The starting design was a 112-residue nanobody set against an HTH cro/C1-type domain-containing protein from Halobacillus, covering a short loop and the helices on either side. All structures and binding effects described here were computed, not measured, and may be mistaken.

Target sequence: MTSYFDDQVRKTIGRQIRNLRIELGLSQEELAFRVGIDRTYIGRIERGIANPKASLIYRMAYELKVEPAEIYVPIDEKPD

Starting nanobody: EVQLVESGGGLVQAGGSLRLSCVASGISLKGRPIAWYRQPPGNERDWVATINKRGTFYADSVKGRFTVSRDNAKNTLYLQMNSLEPEDTATYYCWDAINEIWGQGTLVTVSS

A model of the two together, with the target as the first chain:
Amino acid sequence: MTSYFDDQVRKTIGRQIRNLRIELGLSQEELAFRVGIDRTYIGRIERGIANPKASLIYRMAYELKVEPAEIYVPIDEKPD
Amino acid sequence: EVQLVESGGGLVQAGGSLRLSCVASGISLKGRPIAWYRQPPGNERDWVATINKRGTFYADSVKGRFTVSRDNAKNTLYLQMNSLEPEDTATYYCWDAINEIWGQGTLVTVSS
Repeated sequence: MTSYFDDQVRKTIGRQIRNLRIELGLSQEELAFRVGIDRTYIGRIERGIANPKASLIYRMAYELKVEPAEIYVPIDEKPD
Repeated sequence: EVQLVESGGGLVQAGGSLRLSCVASGISLKGRPIAWYRQPPGNERDWVATINKRGTFYADSVKGRFTVSRDNAKNTLYLQMNSLEPEDTATYYCWDAINEIWGQGTLVTVSS
């Protein structure tokens, strides 16, 4: 239960971050530069492999020009 | 196959204007998030402007001087560059964020 739920959370957040980045026309390199982290780590976040801290989510929301609540969308049981 | 082809670059004096074009094939630009980037000589690519279904967005360095637009009938993205400065010298690329496809680039040189 916990492992499955954690996986769904990571994939949901990661997919939403990717969608918001694409809407702004940003490459992963550009988002990483703005947020101040490694491009590889952005990729791991978007694929749902990394579990970013809340502080990083706030920084990402700022750079994506959204409120953090737009990243924390409802959990989807059918992730990509 | 998705392709993006930029054109309209050239040599221009400071204070001048240029209009760049990016013609897309293999995708429709209608409603699609498409961006302009630029790579100054010896530097990394920098974001310049984006058009998406919500509107247009600009880097602070070009805001008020550059305008991005698109012509859906011609499947073409434009970048109107006014009040050009030597610091605007770069190769300009269009970028399809969904497919992660770059164009070949068009060189803009702004002389003082």

Residues are numbered sequentially along each chain, not by an antibody scheme. The target's loop, Gly25, Leu26 and Ser27, lay against the binder's Ala35, Trp47 and Trp95, respectively. The binder's Tyr37, Thr50 and Asn52 hydrogen-bonded to the target backbone between Glu23 and Ser27. Along the preceding helix, the binder's Pro33 and Ala97 met target Ile22, Phe57 met target Leu24, and Glu100 formed a salt bridge with target Arg18. Each candidate was made from, and compared with, the best design so far, called the template.

The first candidate, Thr50Pro/Asn52Val/Lys53Tyr in CDR2, was predicted to bind far worse. Thr50 and Asn52 had hydrogen-bonded to the backbone of target Leu24 and Glu23, which proline and valine side chains cannot do. That is a plausible cause, but no reliable pose emerged, and the three changes could not be judged separately.

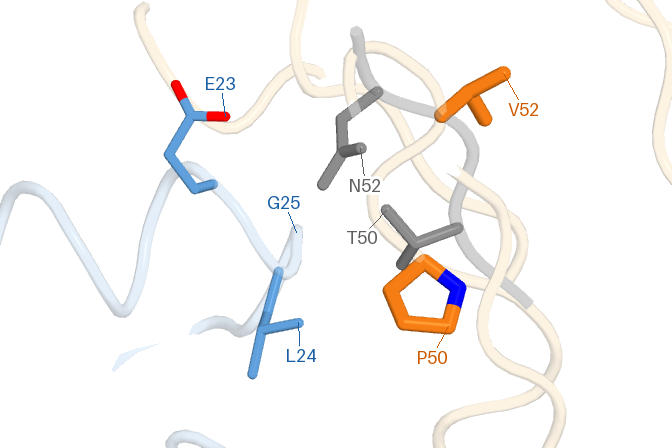
Thr50Pro/Asn52Val laid onto the template's pose, with old side chains in gray, new ones in orange, and target Glu23, Leu24 and Gly25 in blue. Only one of the repeated predictions is pictured each time, with dashes for its possible hydrogen bonds; the text follows the consensus of the predictions, so the two can differ.

Trp95Asn, in CDR3, was predicted to diminish binding sharply. The tryptophan had rested against target Ser27, and without it the nanobody could not be placed with confidence. A small polar amide probably could not replace the broad ring covering the loop.

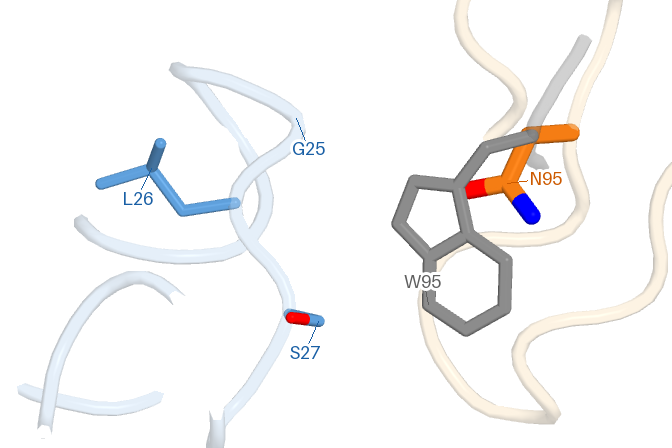
Trp95Asn beside target Gly25, Leu26 and Ser27.

With Phe57Thr in CDR2, the nanobody was predicted to bind better, and this candidate became the template. Phenylalanine had leaned on target Leu24, whereas threonine made no lasting contact. Elsewhere, the binder's Thr50 gained contact with target Gly25, and its Trp47 left target Arg34. Removing the ring may have let CDR2 settle closer to the loop.

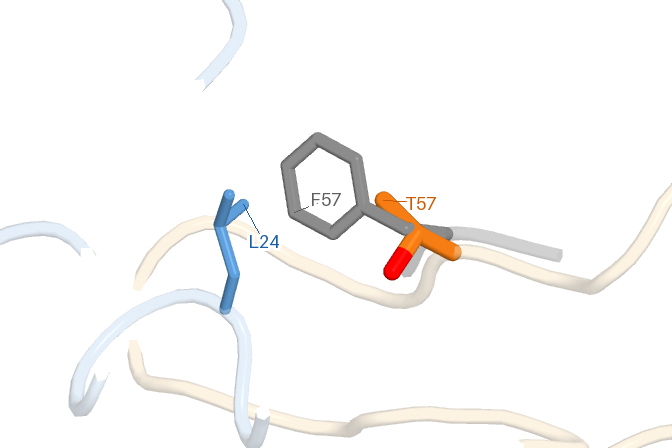
Phe57Thr near target Leu24.

Ala97Gly, in CDR3, was predicted to boost binding and was carried forward. The alanine had pressed against target Ile22, while glycine only grazed that residue and target Arg18. A contact is not always a benefit: the methyl group may have held CDR3 away from the helix, or glycine may have allowed a more suitable backbone shape.

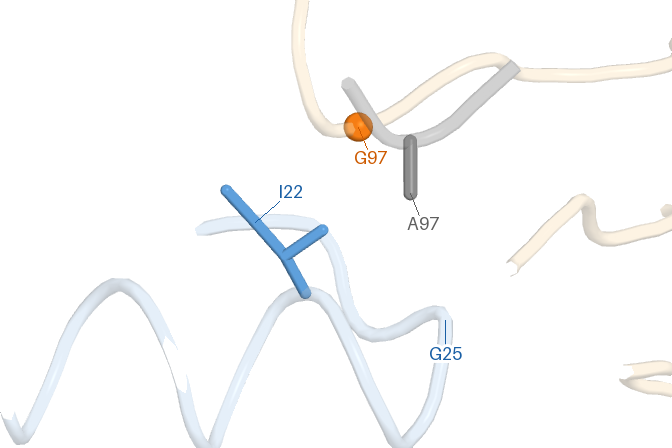
Ala97Gly with target Ile22 and Gly25.

Trp95His was predicted to be severely damaging. In the template, tryptophan spanned target Gly25, Leu26 and Ser27, but the smaller histidine reached only Ser27. New contacts appeared with target Ile22, Gln28 and Glu30, while others vanished, including the salt bridge from the binder's Glu100 to target Arg18. The gains apparently did not make up for the losses.

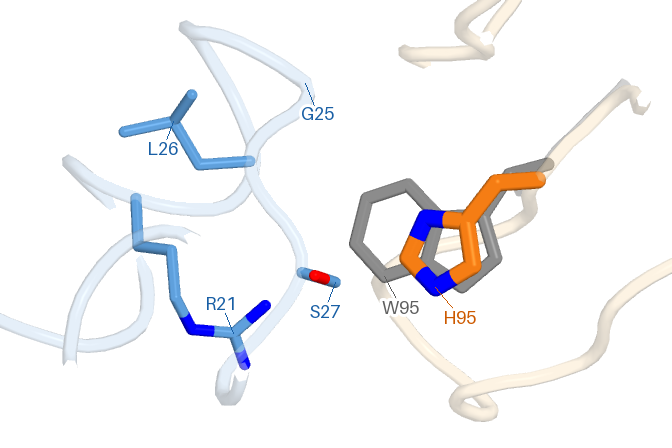
Trp95His among target Arg21, Gly25, Leu26 and Ser27.

The candidate Ala35Glu/Thr50Ser/Lys53Arg, spanning CDR1 and CDR2, was predicted to bind much worse, and its placement was uncertain. Ala35 and Thr50 had both sat against target Gly25. Glutamate may have brought too much bulk and charge into that close fit, while serine kept threonine's hydroxyl but lacked its methyl group. No single change could be blamed.

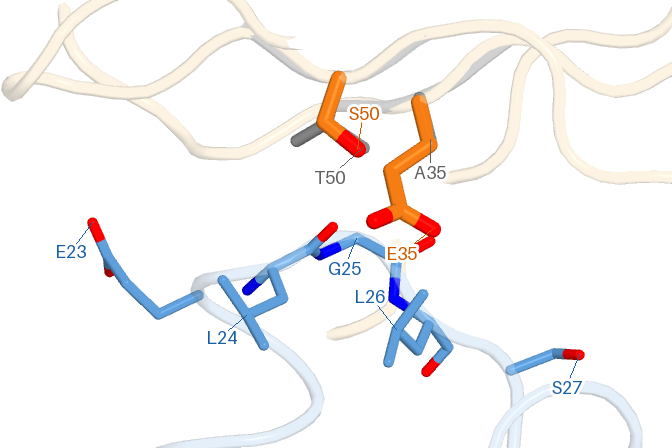
Ala35Glu/Thr50Ser overlaid on the template's pose, along target residues Glu23 to Ser27.

A large loss of binding was predicted for Thr50Trp/Lys53Glu/Trp95Ser, which gave no dependable pose. It removed the hydroxyl suited to bonding with the backbone of target Leu24, put a negative charge near target Glu23, and took away the ring that covered the loop. Any of these could have contributed.

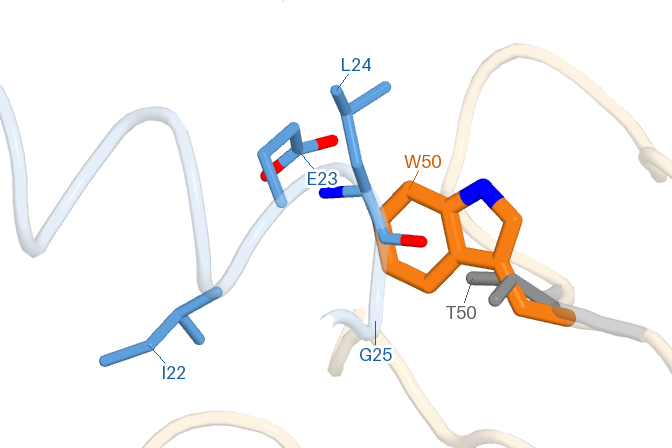
Thr50Trp laid onto the template's pose, beside target Ile22, Glu23, Leu24 and Gly25.

Asn52Arg/Gly97Lys/Glu100Asp was predicted to diminish binding greatly. Long, positive side chains replaced both the asparagine bonded to target Glu23 and the glycine near target Arg18, and the acid paired with that arginine was shortened. Crowding and charge repulsion are reasonable guesses, though there was no trustworthy pose to check them against.

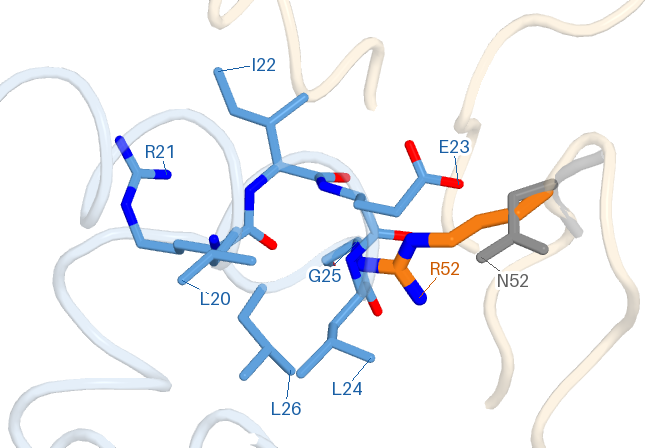
Asn52Arg superimposed on the template's pose, with target residues Leu20 to Leu26.

Ile98Met, in CDR3, was predicted to be tolerated, with binding about the same, so the template stayed. Ile98 had hydrogen-bonded through its backbone to target Arg18, whereas methionine only brushed target Arg18 and Ile22. A close approach of like charges, between binder Glu44 and target Glu29, also disappeared, perhaps offsetting the lost bond.

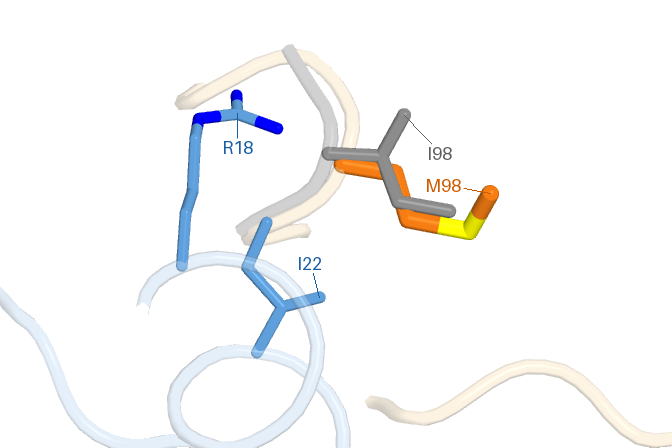
Ile98Met next to target Arg18 and Ile22.

Lys30Ser/Ile34Leu/Asn99Ser was predicted to be advantageous and became the new template. None of these CDR1 and CDR3 positions touched the target steadily, before or after. Elsewhere, the binder's Tyr37 gained contact with target Glu30 and its Trp95 with target Ile22, while its Asn52 lost packing against target Glu23. The benefit seemed indirect and could not be assigned to any one change.

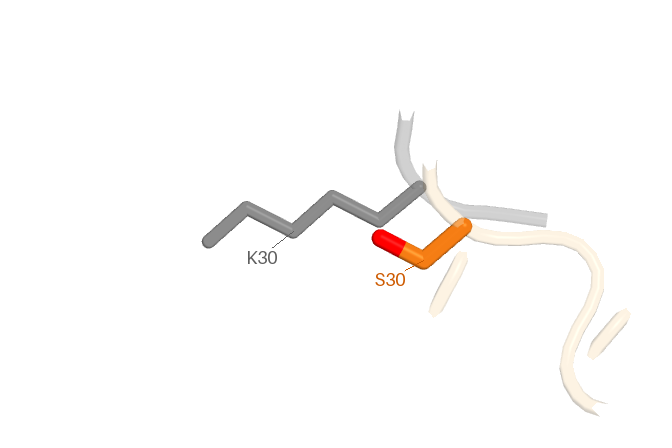
Lys30Ser on the binder, with no target residue close enough to be drawn.

Ser28Thr/Thr57Phe/Gly97Ala, which combined a CDR1 change with two reversions, was predicted to bind far worse. Neither Thr28 nor Phe57 held a steady contact. Ala97 again met target Ile22, while the binder lost the contacts of Trp95 with target Ile22 and Thr50 with target Gly25, and the backbone bond from Ile98 to target Arg18. This fitted the idea that the smaller residues allowed closer seating.

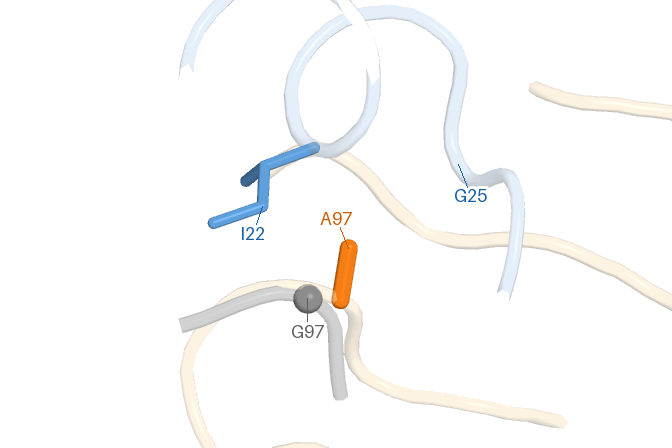
Gly97Ala facing target Ile22 and Gly25.

With Lys53Ser/Gly97Ser/Ile98Met, the nanobody was predicted to bind worse. Ser53 and Met98 made only glancing contacts, but Ser97 hydrogen-bonded to the backbone of target Ile22 and touched target Gly25. The binder's Trp95 gained a bond to the Gly25 backbone yet lost target Ile22 and Leu26, and its Thr50 lost Gly25. The added hydrogen bonds apparently did not repay the disturbed packing.

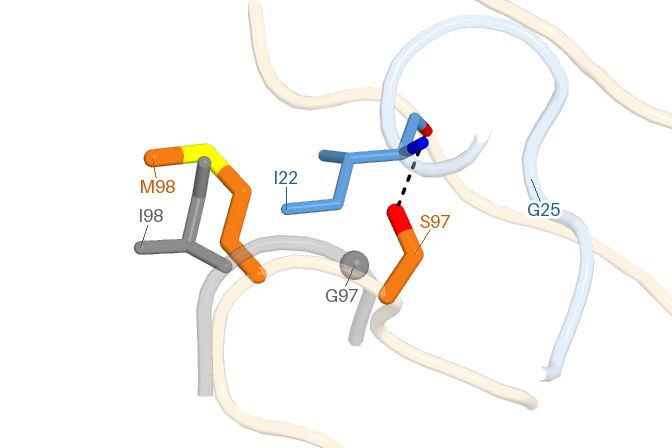
Gly97Ser/Ile98Met with target Ile22 and Gly25.

Ile98Met, tried alone on the current template, was predicted to leave binding essentially unchanged and was not kept. Once more, the backbone bond to target Arg18 gave way to faint contact with target Arg18 and Ile22. No charge repulsion was relieved this time, suggesting that the bond itself mattered little.

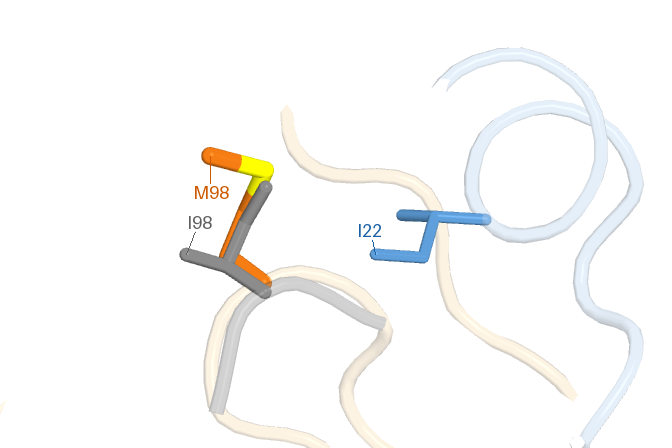
Ile98Met beside target Ile22.

Gly97Val was predicted to be highly damaging. Glycine had sat just within reach of target Arg18 and Ile22, and with valine no convincing pose was found. A side chain that branches so near the backbone probably had no room against the helix.

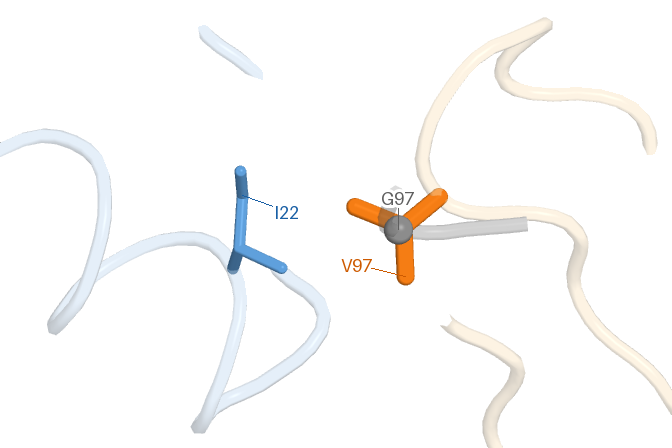
Gly97Val near target Ile22.

On its own, Gly97Ser was predicted to bind far worse. Serine again bonded to the backbone of target Ile22 and lay against Ile22 and Gly25, but the binder's Trp95 lost both of those residues and its Thr50 lost Gly25. Even a small side chain seemed to displace more useful contacts. The contacts did not clearly explain why the loss had been milder alongside Lys53Ser/Ile98Met.

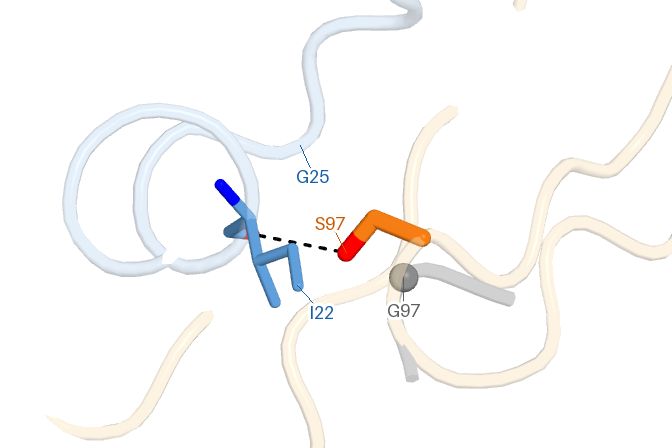
Gly97Ser alongside target Ile22 and Gly25.

Trp95His, repeated on this template, was predicted to diminish binding steeply. Tryptophan by now touched target Ile22 as well as the whole loop, and the histidine candidate could not be positioned reliably. An aromatic ring alone seemed insufficient, which pointed to tryptophan's size and nonpolar surface.

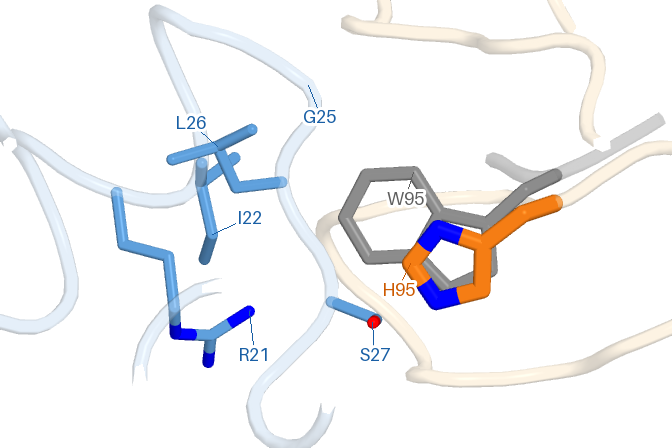
Trp95His with target Arg21, Ile22, Gly25, Leu26 and Ser27.

Much worse binding was predicted for Pro33Ser/Gly97Leu/Glu100Gln, whose pose remained unresolved. Pro33, in CDR1, had rested on target Ile22 and Glu23, and Glu100 had formed salt bridges with target Arg18 and Arg21, which neutral glutamine cannot make. Leucine at position 97 might alone have explained the loss, so the cost of the other changes stayed unknown.

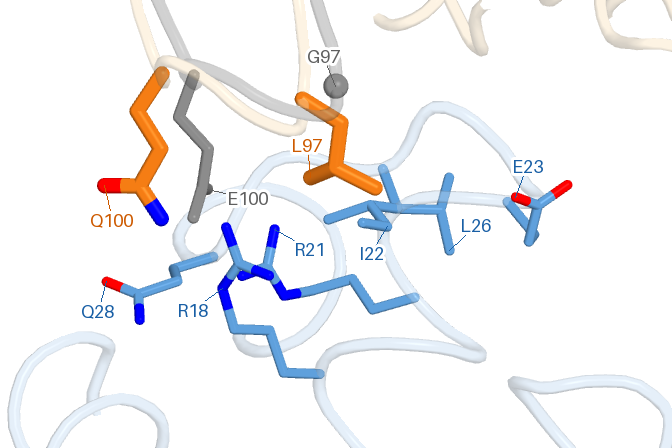
Gly97Leu/Glu100Gln laid onto the template's pose, with target residues including Arg18, Arg21 and Ile22.

Thr50Lys, in CDR2, was predicted to be very damaging. Lysine still touched target Leu24, but lost threonine's hydrogen bond to that residue's backbone and its contact with target Gly25. The site appeared to suit a short side chain with a hydroxyl close to the backbone, a geometry that long, charged lysine could not reproduce.

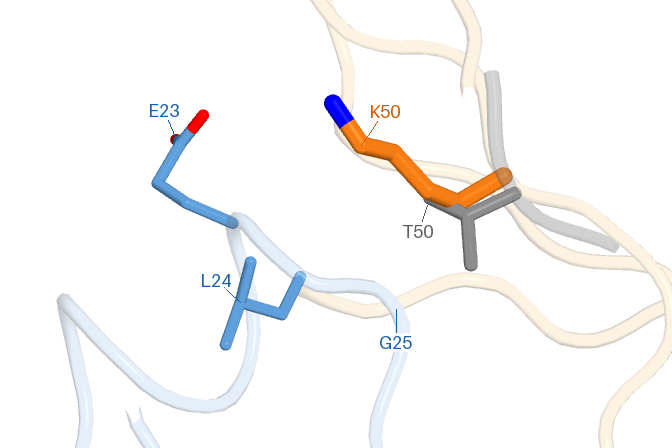
Thr50Lys beside target Glu23, Leu24 and Gly25.

The best design overall carried Lys30Ser/Ile34Leu/Phe57Thr/Ala97Gly/Asn99Ser. It was predicted to bind far better than the starting nanobody, and its interface was modelled with confidence.

Final nanobody: EVQLVESGGGLVQAGGSLRLSCVASGISLSGRPLAWYRQPPGNERDWVATINKRGTTYADSVKGRFTVSRDNAKNTLYLQMNSLEPEDTATYYCWDGISEIWGQGTLVTVSS

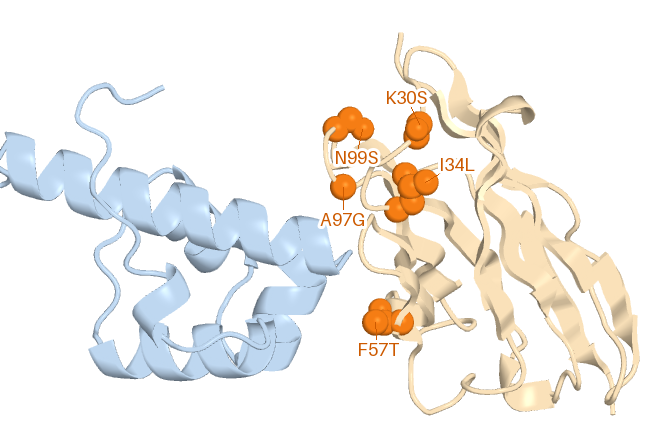
The whole final complex, with the target in pale blue, the binder in pale orange, and side chains that differ from the start as orange spheres.

For this target, the predictions favored a binder that fitted closely around the Gly25 to Ser27 loop and bonded to the exposed backbone in and beside it. On the binder, the clearest preferences were a broad tryptophan at 95, a compact, hydrogen-bonding threonine at 50, and glycine at 97. Threonine was preferred to phenylalanine at 57, position 98 accepted isoleucine or methionine, and Ser30, Leu34 and Ser99 helped as a group.

The rest of the binder's modelled interface came mainly from Tyr37 and Asn52 bonding to the target backbone, small Pro33 and Ala35 and aromatic Trp47 and Trp102 supplying packing, and acidic Glu100 pairing with target Arg18 and Arg21, although none of these was changed alone. The predictions argued against shrinking position 95, putting a long side chain at 50, or adding a side chain at 97, even one that brought a new hydrogen bond.